Reading a minibinder interface on an ECF sigma factor

An arginine stands at the edge of this binding site, a positive charge beside a helical surface rich in leucine and isoleucine. It belongs to the target, an RNA polymerase sigma-70 factor of the ECF subfamily from Flavobacteriaceae.

Target sequence: MANQDEFIAKIQEHKGMINKILYLYADSLEERKDLRQEILAAAWKSYPKFENRAKFSTWLYRIGLNVSFMRLRKKERTKSWDTEHTELSTPQSGSLEGKELLAYIMGLLQPIEKSIVMLLIEGYDQQEISEVLGISPGNTRVKIHRLRKKLEDYGVKEIA

Starting binder: MSAVQIFISFLLVVIDVRFGKDDDDDDGSSSSSRSDLFDYLEAKAKKTGIEKALRVIIDFFRN

Backbone model:
Amino acid sequence: MANQDEFIAKIQEHKGMINKILYLYADSLEERKDLRQEILAAAWKSYPKFENRAKFSTWLYRIGLNVSFMRLRKKERTKSWDTEHTELSTPQSGSLEGKELLAYIMGLLQPIEKSIVMLLIEGYDQQEISEVLGISPGNTRVKIHRLRKKLEDYGVKEIA
Amino acid sequence: MSAVQIFISFLLVVIDVRFGKDDDDDDGSSSSSRSDLFDYLEAKAKKTGIEKALRVIIDFFRN
């Protein structure tokens, strides 16, 4: 049985990863607190089964992203009177700064596309991305191809 | 070049480096380190004079 101190130490080693997930999938400080607690609870519950078969980071990403996607699905059902994929205010490009720039670019992406971008930057290969997301390598390849096309299109539209 | 265009260009480079456009380049898988990617983004931001706008993004992913 894994003990609590070991789990906490591993989580602390990966705080940056957790914070990235929180930023990408929760919009307010309170939502981020709630999401963090949900991720930690799910991770603790699954920790006895981890058995070091994969990297802890890959395992934790899988749990964190799964929790985040389930939260987003619940959130969309609750907002049934909202226009589902119509953003009420999209920031204008131009002189965007730091956090606004990050939010703007990530706002152009579907939740799974945000995950793919994050994992690619973290150095994950196709097989690792497929494992984290729970999709086939072929599906991963298709999604990355479509993501590339989407980014190329946005790059053209952003020409000043 | 706007900060948005530079960051989009960076993401496209990341995709190309990780997945490659050439068919048989997968023998080494992901050859570029995270550090190399961030050095690239930082250098590009400096060349265009927008490093302050991109610093938050660089720090977000570098952590």
């Amino acid at each position: 049985m894994a003990n609590q101190d070991e789990f906490i130490a591993k989580i602390q080693e990966h705080k940056g990863m957790i914070n990235k997930i929180l930023y990408l999938y929760a919009d307010s400080l309170e939502e981020r607190k709630d999401l963090r607690q949900e991720i930690l609870a799910a991770a603790w519950k699954s920790y006895p089964k981890f058995e070091n078969r994969a990297k802890f980071s890959t395992w934790l990403y899988r749990i964190g992203l799964n929790v985040s996607f389930m939260r987003l699905r619940k959130k969309e059902r609750t907002k049934s009177w909202d226009t589902e994929h119509t953003e009420l205010s999209t920031p204008q490009s131009g002189s965007l700064e730091g956090k606004e720039l990050l939010a703007y670019i990530m706002g152009l992406l579907q939740p799974i596309e945000k995950s793919i971008v994050m994992l690619l930057i973290e150095g994950y290969d196709q097989q690792e991305i497929s494992e984290v997301l729970g999709i086939s390598p072929g599906n991963t390849r298709v999604k990355i191809h479509r993501l590339r096309k989407k980014l190329e299109d946005y790059g053209v539209k952003e020409i000043a | 070049m706007s900060a948005v265009q530079i960051f989009i260009s960076f993401l496209l480079v990341v995709i190309d480096v990780r997945f490659g456009k050439d068919d048989d380049d997968d023998d080494g898988s992901s050859s570029s380190s995270r550090s190399d990617l961030f050095d690239y983004l930082e250098a590009k931001a400096k060349k265009t004079g927008i490093e302050k706008a991109l610093r938050v993004i660089i720090d977000f992913f570098r952590n």

All structures and outcomes here are computational predictions, and none has been measured.

The binder has 63 residues and three helices. Helix 1 runs along the target from L101 and I105 past L151 to that arginine, R148. Helix 2 meets the target's I121 and E122, and helix 3 lies against its G98, L102 and the stretch from K20 to L24. Each variant changes the binder and is compared with the parent, the best design so far, which at first is the starting binder.

1. How does R34K/V56D, with changes in helices 2 and 3, compare with the parent? Result: It ranks about the same and is not kept. The binder's K34 preserves the arginine's salt bridge to target E122 and still sits near the like charge of target K20, but stops packing on I121 and E122. D56 gives up valine's contact with target K99 and adds a hydrogen bond to the G98 backbone. The changes may each be mild, or may offset one another.

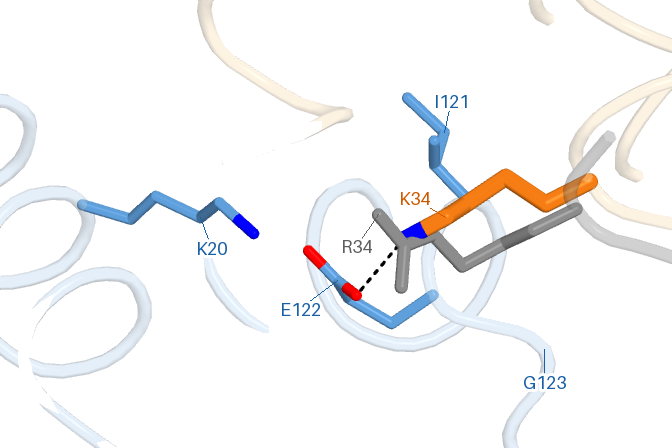
R34K near target K20, I121 and E122, with the old side chain gray, the new one orange and target residues blue. These views use one predicted model apiece and draw its polar contacts as dashes; a bond that most other predictions lack is treated as absent in the text.

2. What happens with F19L, at the end of helix 1? Result: The ranking holds level, and the parent stays. The binder's phenylalanine touches target L120, Q126 and I144, whereas the smaller leucine reaches only I144. The ring's extra reach apparently adds little.

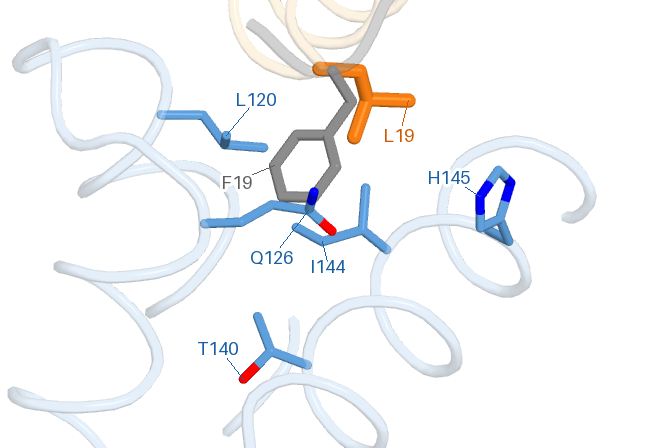
F19L with target L120, Q126 and I144.

3. Where does V14Q/I57L, in helices 1 and 3, land? Result: Far lower than the parent. The binder's V14 normally rests on target L120 and I121, and its I57 on L101 and L102. The variant has no reliable predicted placement, so its new contacts are unknown. A polar glutamine against hydrophobic side chains is a plausible cost, but leucine's different branching could matter too.

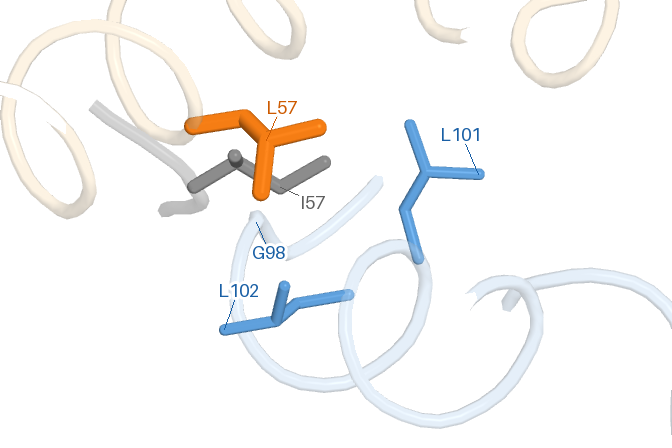
I57L beside target G98, L101 and L102.

4. What does L37Y do in helix 2? Result: The variant ranks lower, and its position on the target becomes uncertain. The binder's L37 only grazes target I121, so lost contact hardly explains this. The larger tyrosine may crowd the interface or disturb the packing of the binder's own helices.

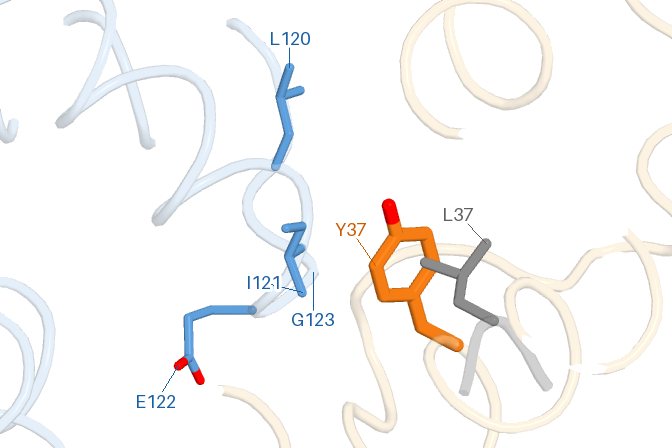
L37Y laid onto the parent's pose, near target L120, I121 and E122.

5. How does F60Q, in helix 3, fare? Result: It ranks below the parent. The binder's F60 lies against target K20, Y23, L24 and L102, which offer aromatic and aliphatic surface to a flat ring. With glutamine, no dependable binding arrangement emerges. This change comes alone, so it is direct evidence that the predictions prefer the ring here, probably for its size and nonpolar character.

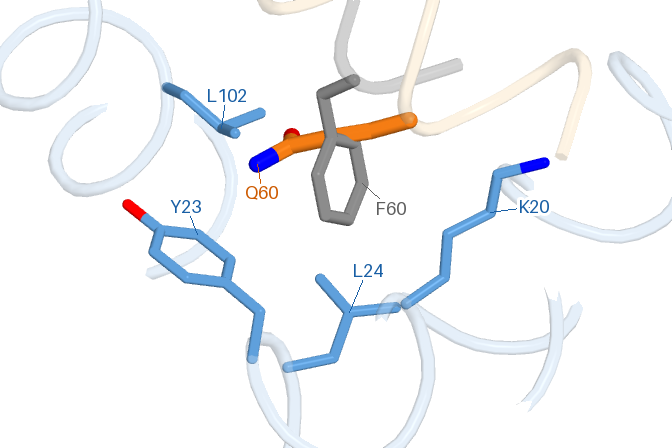
F60Q overlaid on the parent's pose, with target K20, Y23, L24 and L102.

6. What follows from I8L, in helix 1? Result: The variant ties with the parent, roughly speaking, and is set aside. The binder's isoleucine packs on target L151, Y154 and G155. Leucine keeps Y154 and trades the others for I105. This broad hydrophobic patch seems to accept either shape.

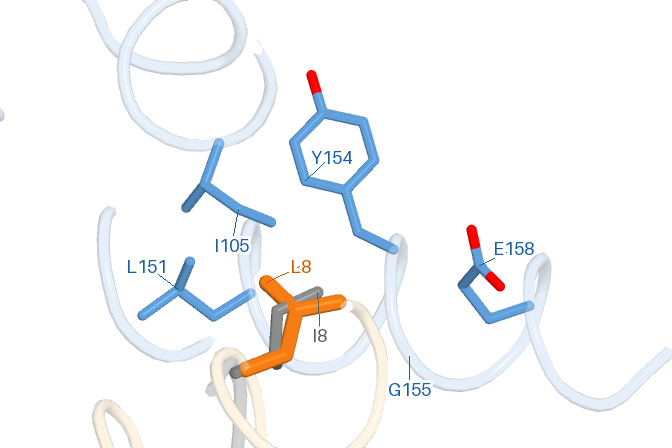
I8L among target I105, L151, Y154 and G155.

7. How does L11V/F38V, in helices 1 and 2, compare? Result: It ranks lower. In the parent, binder L11 packs on target L151 and binder F38 on I121. The variant cannot be placed with confidence. Both replacements stay hydrophobic but shrink, so gaps may open, and valine is also less suited to a helix. The pair does not reveal which change matters more.

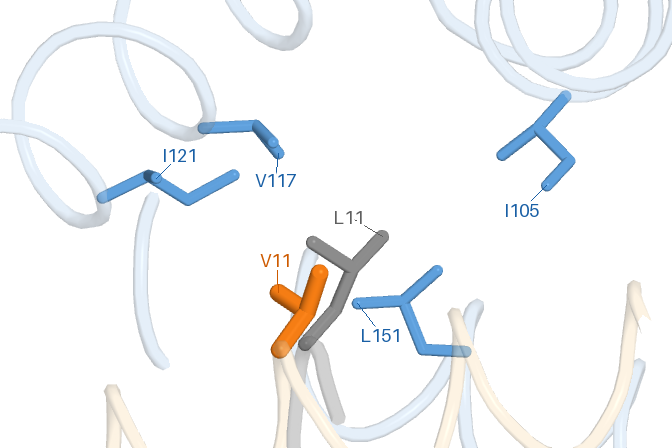
L11V with target I105, V117, I121 and L151.

8. What is the effect of S9D, in helix 1? Result: The ranking barely moves, and the parent is retained. Neither serine nor aspartate makes a lasting contact with the target, which is probably why the added charge is tolerated.

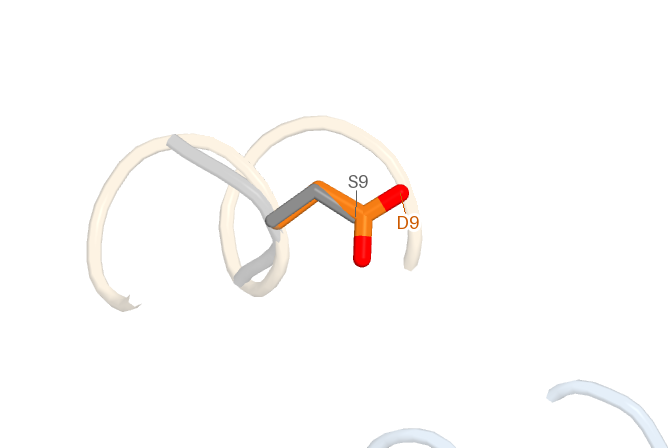
S9D, with no target residue close enough to be drawn.

9. What about R18M/F60I, in helices 1 and 3? Result: This variant falls far below the parent, with no trustworthy pose. The binder's R18 packs on target L120 and G123 and hydrogen-bonds to the L120 backbone, a bond that methionine's side chain cannot donate. Isoleucine at binder position 60 remains nonpolar but lacks the ring that spans target Y23, L24 and L102. Either loss, or both, could be responsible.

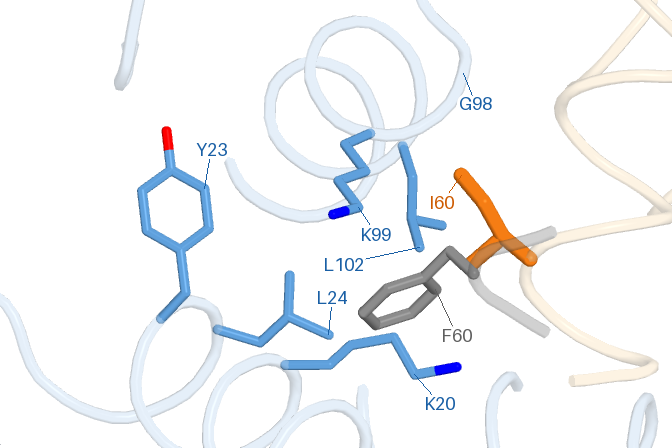
F60I near target K20, Y23, L24 and L102.

10. How does L54R, in helix 3, turn out? Result: It ranks much lower, and the prediction no longer settles on a placement. The binder's L54 merely brushes target L101, so the contacts do not account for a drop this large. The leucine may support the binder's fold, or the arginine's positive charge may sit poorly near target K20.

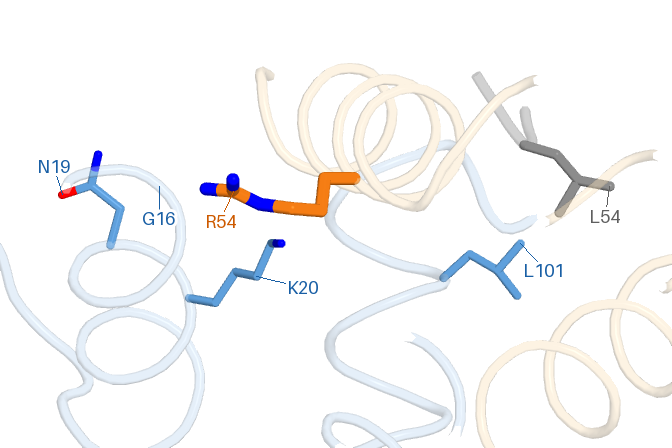
L54R laid onto the parent's pose, near target N19, K20 and L101.

11. Where does K21F/F61R, in a loop and helix 3, rank? Result: Lower than the parent, with the binding arrangement left in doubt. The binder's K21 has no steady partner on the target. Its F61 packs on target L102, M106 and I121, while its backbone hydrogen-bonds to K20. Arginine would bring charge into that hydrophobic patch, which makes it the likelier cause, though the loop change cannot be cleared.

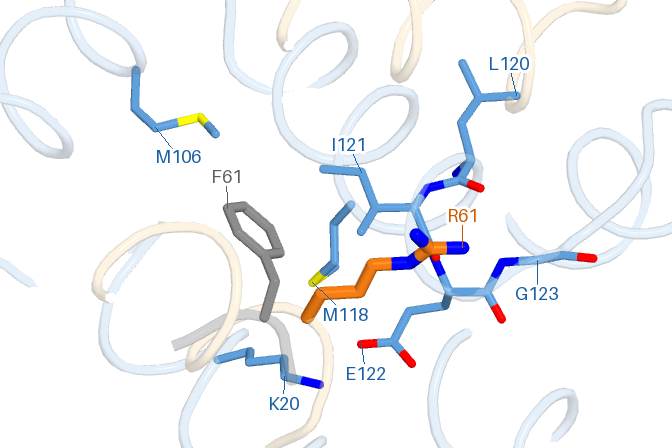
F61R superimposed on the parent's pose, with target K20, M106 and I121.

12. What comes of A3W/K21F, in helix 1 and the following loop? Result: The ranking drops, and no convincing pose is found. The binder's small A3 sits against target L101, where tryptophan may lack room. However, K21F is shared with the previous variant and is never tried alone, so it could contribute to both declines.

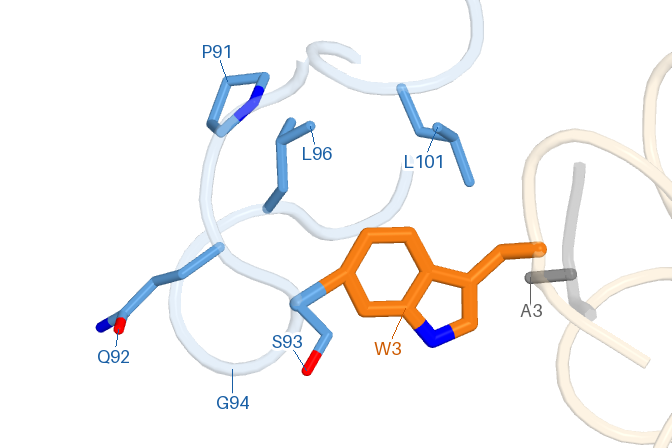
A3W beside target S93, G94, L96 and L101.

13. How does D16K/F60Q, in helices 1 and 3, perform? Result: It ranks far lower and cannot be positioned reliably. The binder's D16 forms a salt bridge with target R148, and lysine would turn that attraction into repulsion. The ring against target Y23 and L24 is removed as well. F60Q alone brings a smaller drop, which suggests that the charge reversal adds a cost of its own.

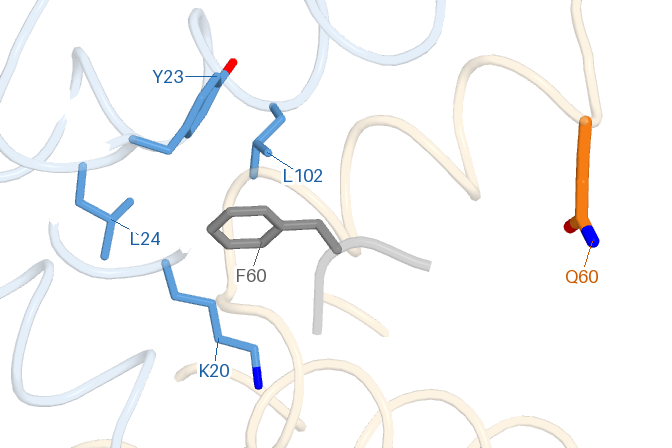
F60Q placed on the parent's pose, beside target K20, Y23, L24 and L102.

14. What happens with I8Y/F38R, in helices 1 and 2? Result: The variant ranks well below the parent, a large drop that leaves its contacts unresolved. Binder position 8 accepts leucine, but tyrosine may be too bulky against target L151, Y154 and G155. R38 would put a charge where a ring covers target I121. Both variants that replace F38 rank lower, although neither isolates it.

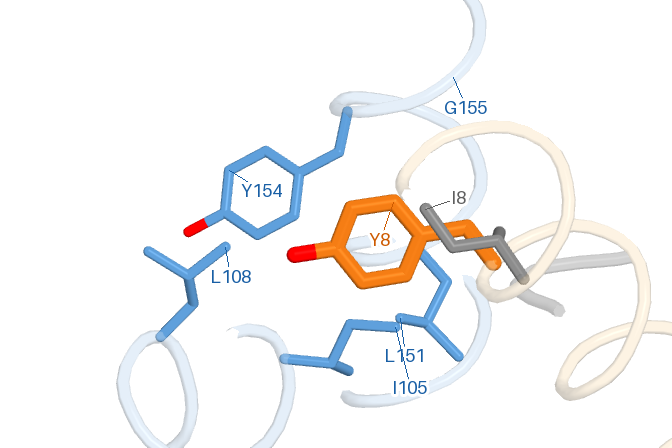
I8Y with target I105, L108, L151 and Y154.

15. How does V56F, in helix 3, fare? Result: It ranks higher and becomes the parent. The binder's phenylalanine keeps valine's contacts with target G98 and K99 and also reaches L102. The extra nonpolar packing probably explains the gain. Aspartate was tolerated here alongside R34K, so this looks like a position that is permissive but has room to contribute more.

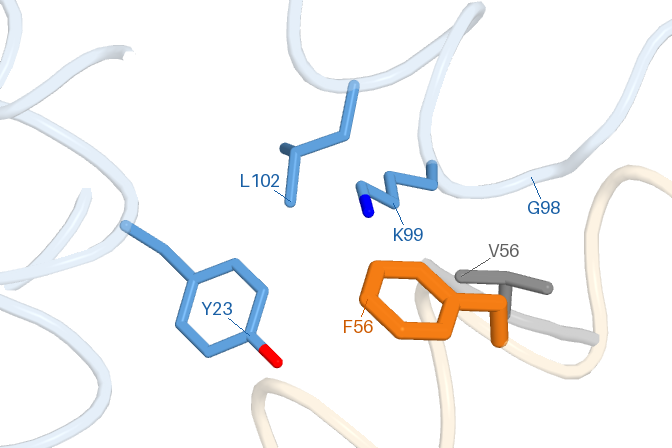
V56F near target Y23, G98, K99 and L102.

16. What does F19E/A53D do, in helices 1 and 3? Result: The variant ranks above the parent, and both changes are carried forward. The binder's E19 keeps target I144, lets go of L120 and Q126, and forms a salt bridge with R148. D53 loses alanine's backbone hydrogen bond to target G98 and only skims L96, E97, G98 and L101. Elsewhere, binder F56 gains target Y23, F60 gains L24 and the N63 backbone bonds to K20, while F7 loses L102. The new charge pair is an appealing explanation, but the shifts around helix 3 could matter as much.

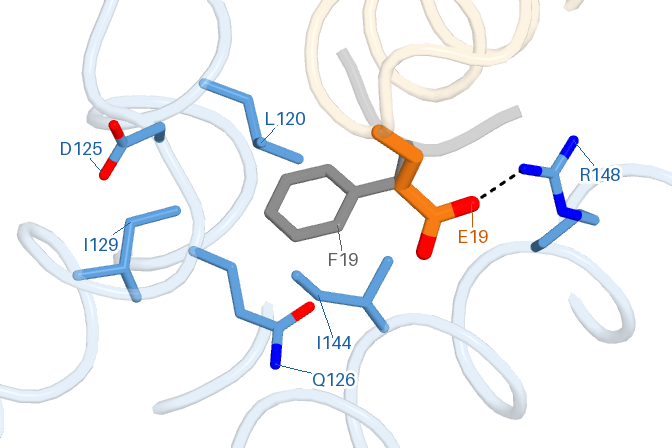
F19E with target L120, Q126, I144 and R148.

17. How does I8L, in helix 1, compare on this parent? Result: It ranks about level, so isoleucine stays. The binder's leucine holds on to target I105 and Y154 but loses L151 and G155, while binder F7 regains target L102. As before, the patch seems to accommodate both isomers.

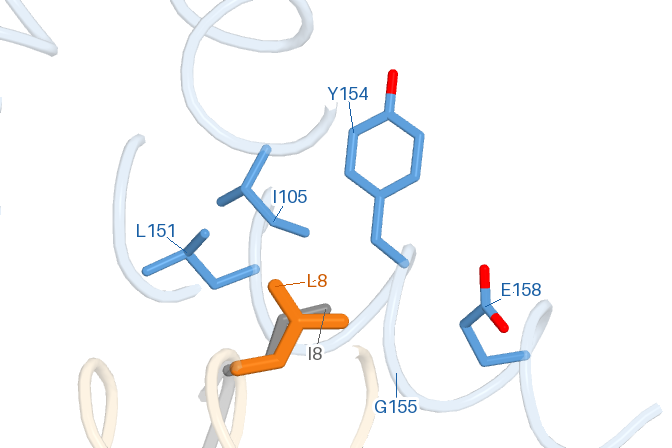
I8L beside target I105, L151, Y154 and G155.

18. What is the effect of D16E, in helix 1? Result: There is no clear change in rank, and the parent stands. The binder's aspartate pairs with target R148, while the longer glutamate finds no steady partner. That salt bridge therefore seems dispensable here, perhaps because the parent's E19 also reaches R148. Keeping a negative charge nearby may matter more than the exact pairing.

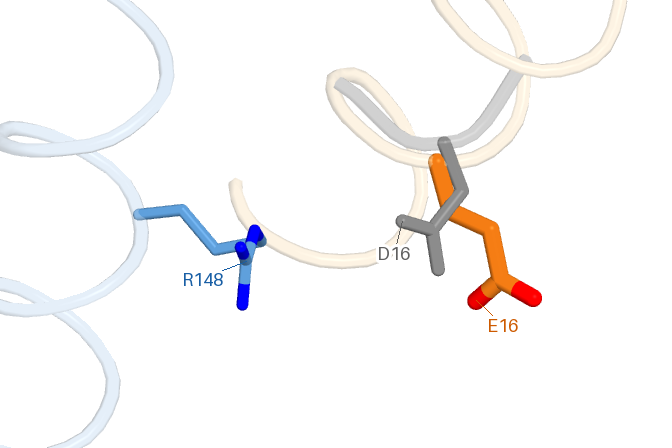
D16E and target R148.

19. Where does L12V/R34K, in helices 1 and 2, land? Result: Higher than the parent, so both changes are kept. The binder's V12 still packs on target R148 and L151 but no longer on E152. K34 retains the salt bridge to target E122, remains near K20 and adds packing on I121. Meanwhile, binder V4 and I8 lose target I105, and I8 loses Y154. These contacts do not clearly explain the gain. R34K appeared earlier in a level variant, but with another partner and parent, so neither change can take the credit.

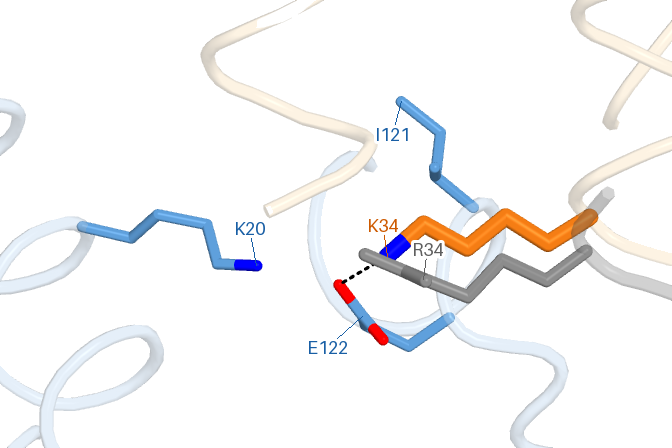
R34K with target K20, I121 and E122.

This last variant is the best overall. It carries L12V/F19E/R34K/A53D/V56F, ranks far higher than the starting binder and has a confidently predicted interface.

Final binder: MSAVQIFISFLVVVIDVREGKDDDDDDGSSSSSKSDLFDYLEAKAKKTGIEKDLRFIIDFFRN

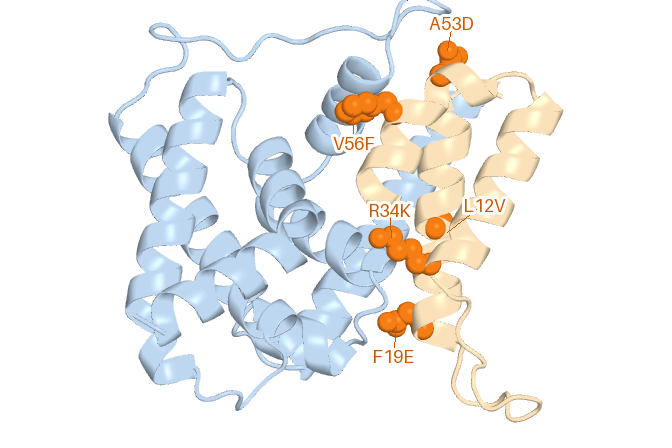
The whole final complex, with the target pale blue, the binder pale orange and the side chains that differ from the start as orange spheres.

What, then, does this target want from a binder? The predictions favor a broad hydrophobic face with charged residues at its edges. On helix 1, binder V4, F7, I8, L11, V12, V14 and I15 cover the target's L101, I105, V117, L120, I121, L147 and L151. Position 8 takes isoleucine or leucine equally well. On helix 3, binder F56, I57, F60 and F61 gather around target L102, and F61 shares target I121 with the binder's F38. The case for an aromatic ring is clearest at positions 56 and 60, where single changes test it.

At the rim, the predictions favor acidic side chains at binder positions 16 and 19, near target R148, although only D16 keeps its salt bridge in the final model. A positive residue at binder position 34 pairs with target E122, and binder R18 hydrogen-bonds to the backbone of target L120 and I121.

They disfavor glutamine at binder position 60, tyrosine at 37 and arginine at 54, the last two showing that residues with little target contact can still matter. Evidence from paired changes is less certain, but it also argues against polar or charged side chains at 14, 38 and 61, smaller ones at 11 and 38, much bulkier ones at 3 and 8, and a positive charge facing the target's R148.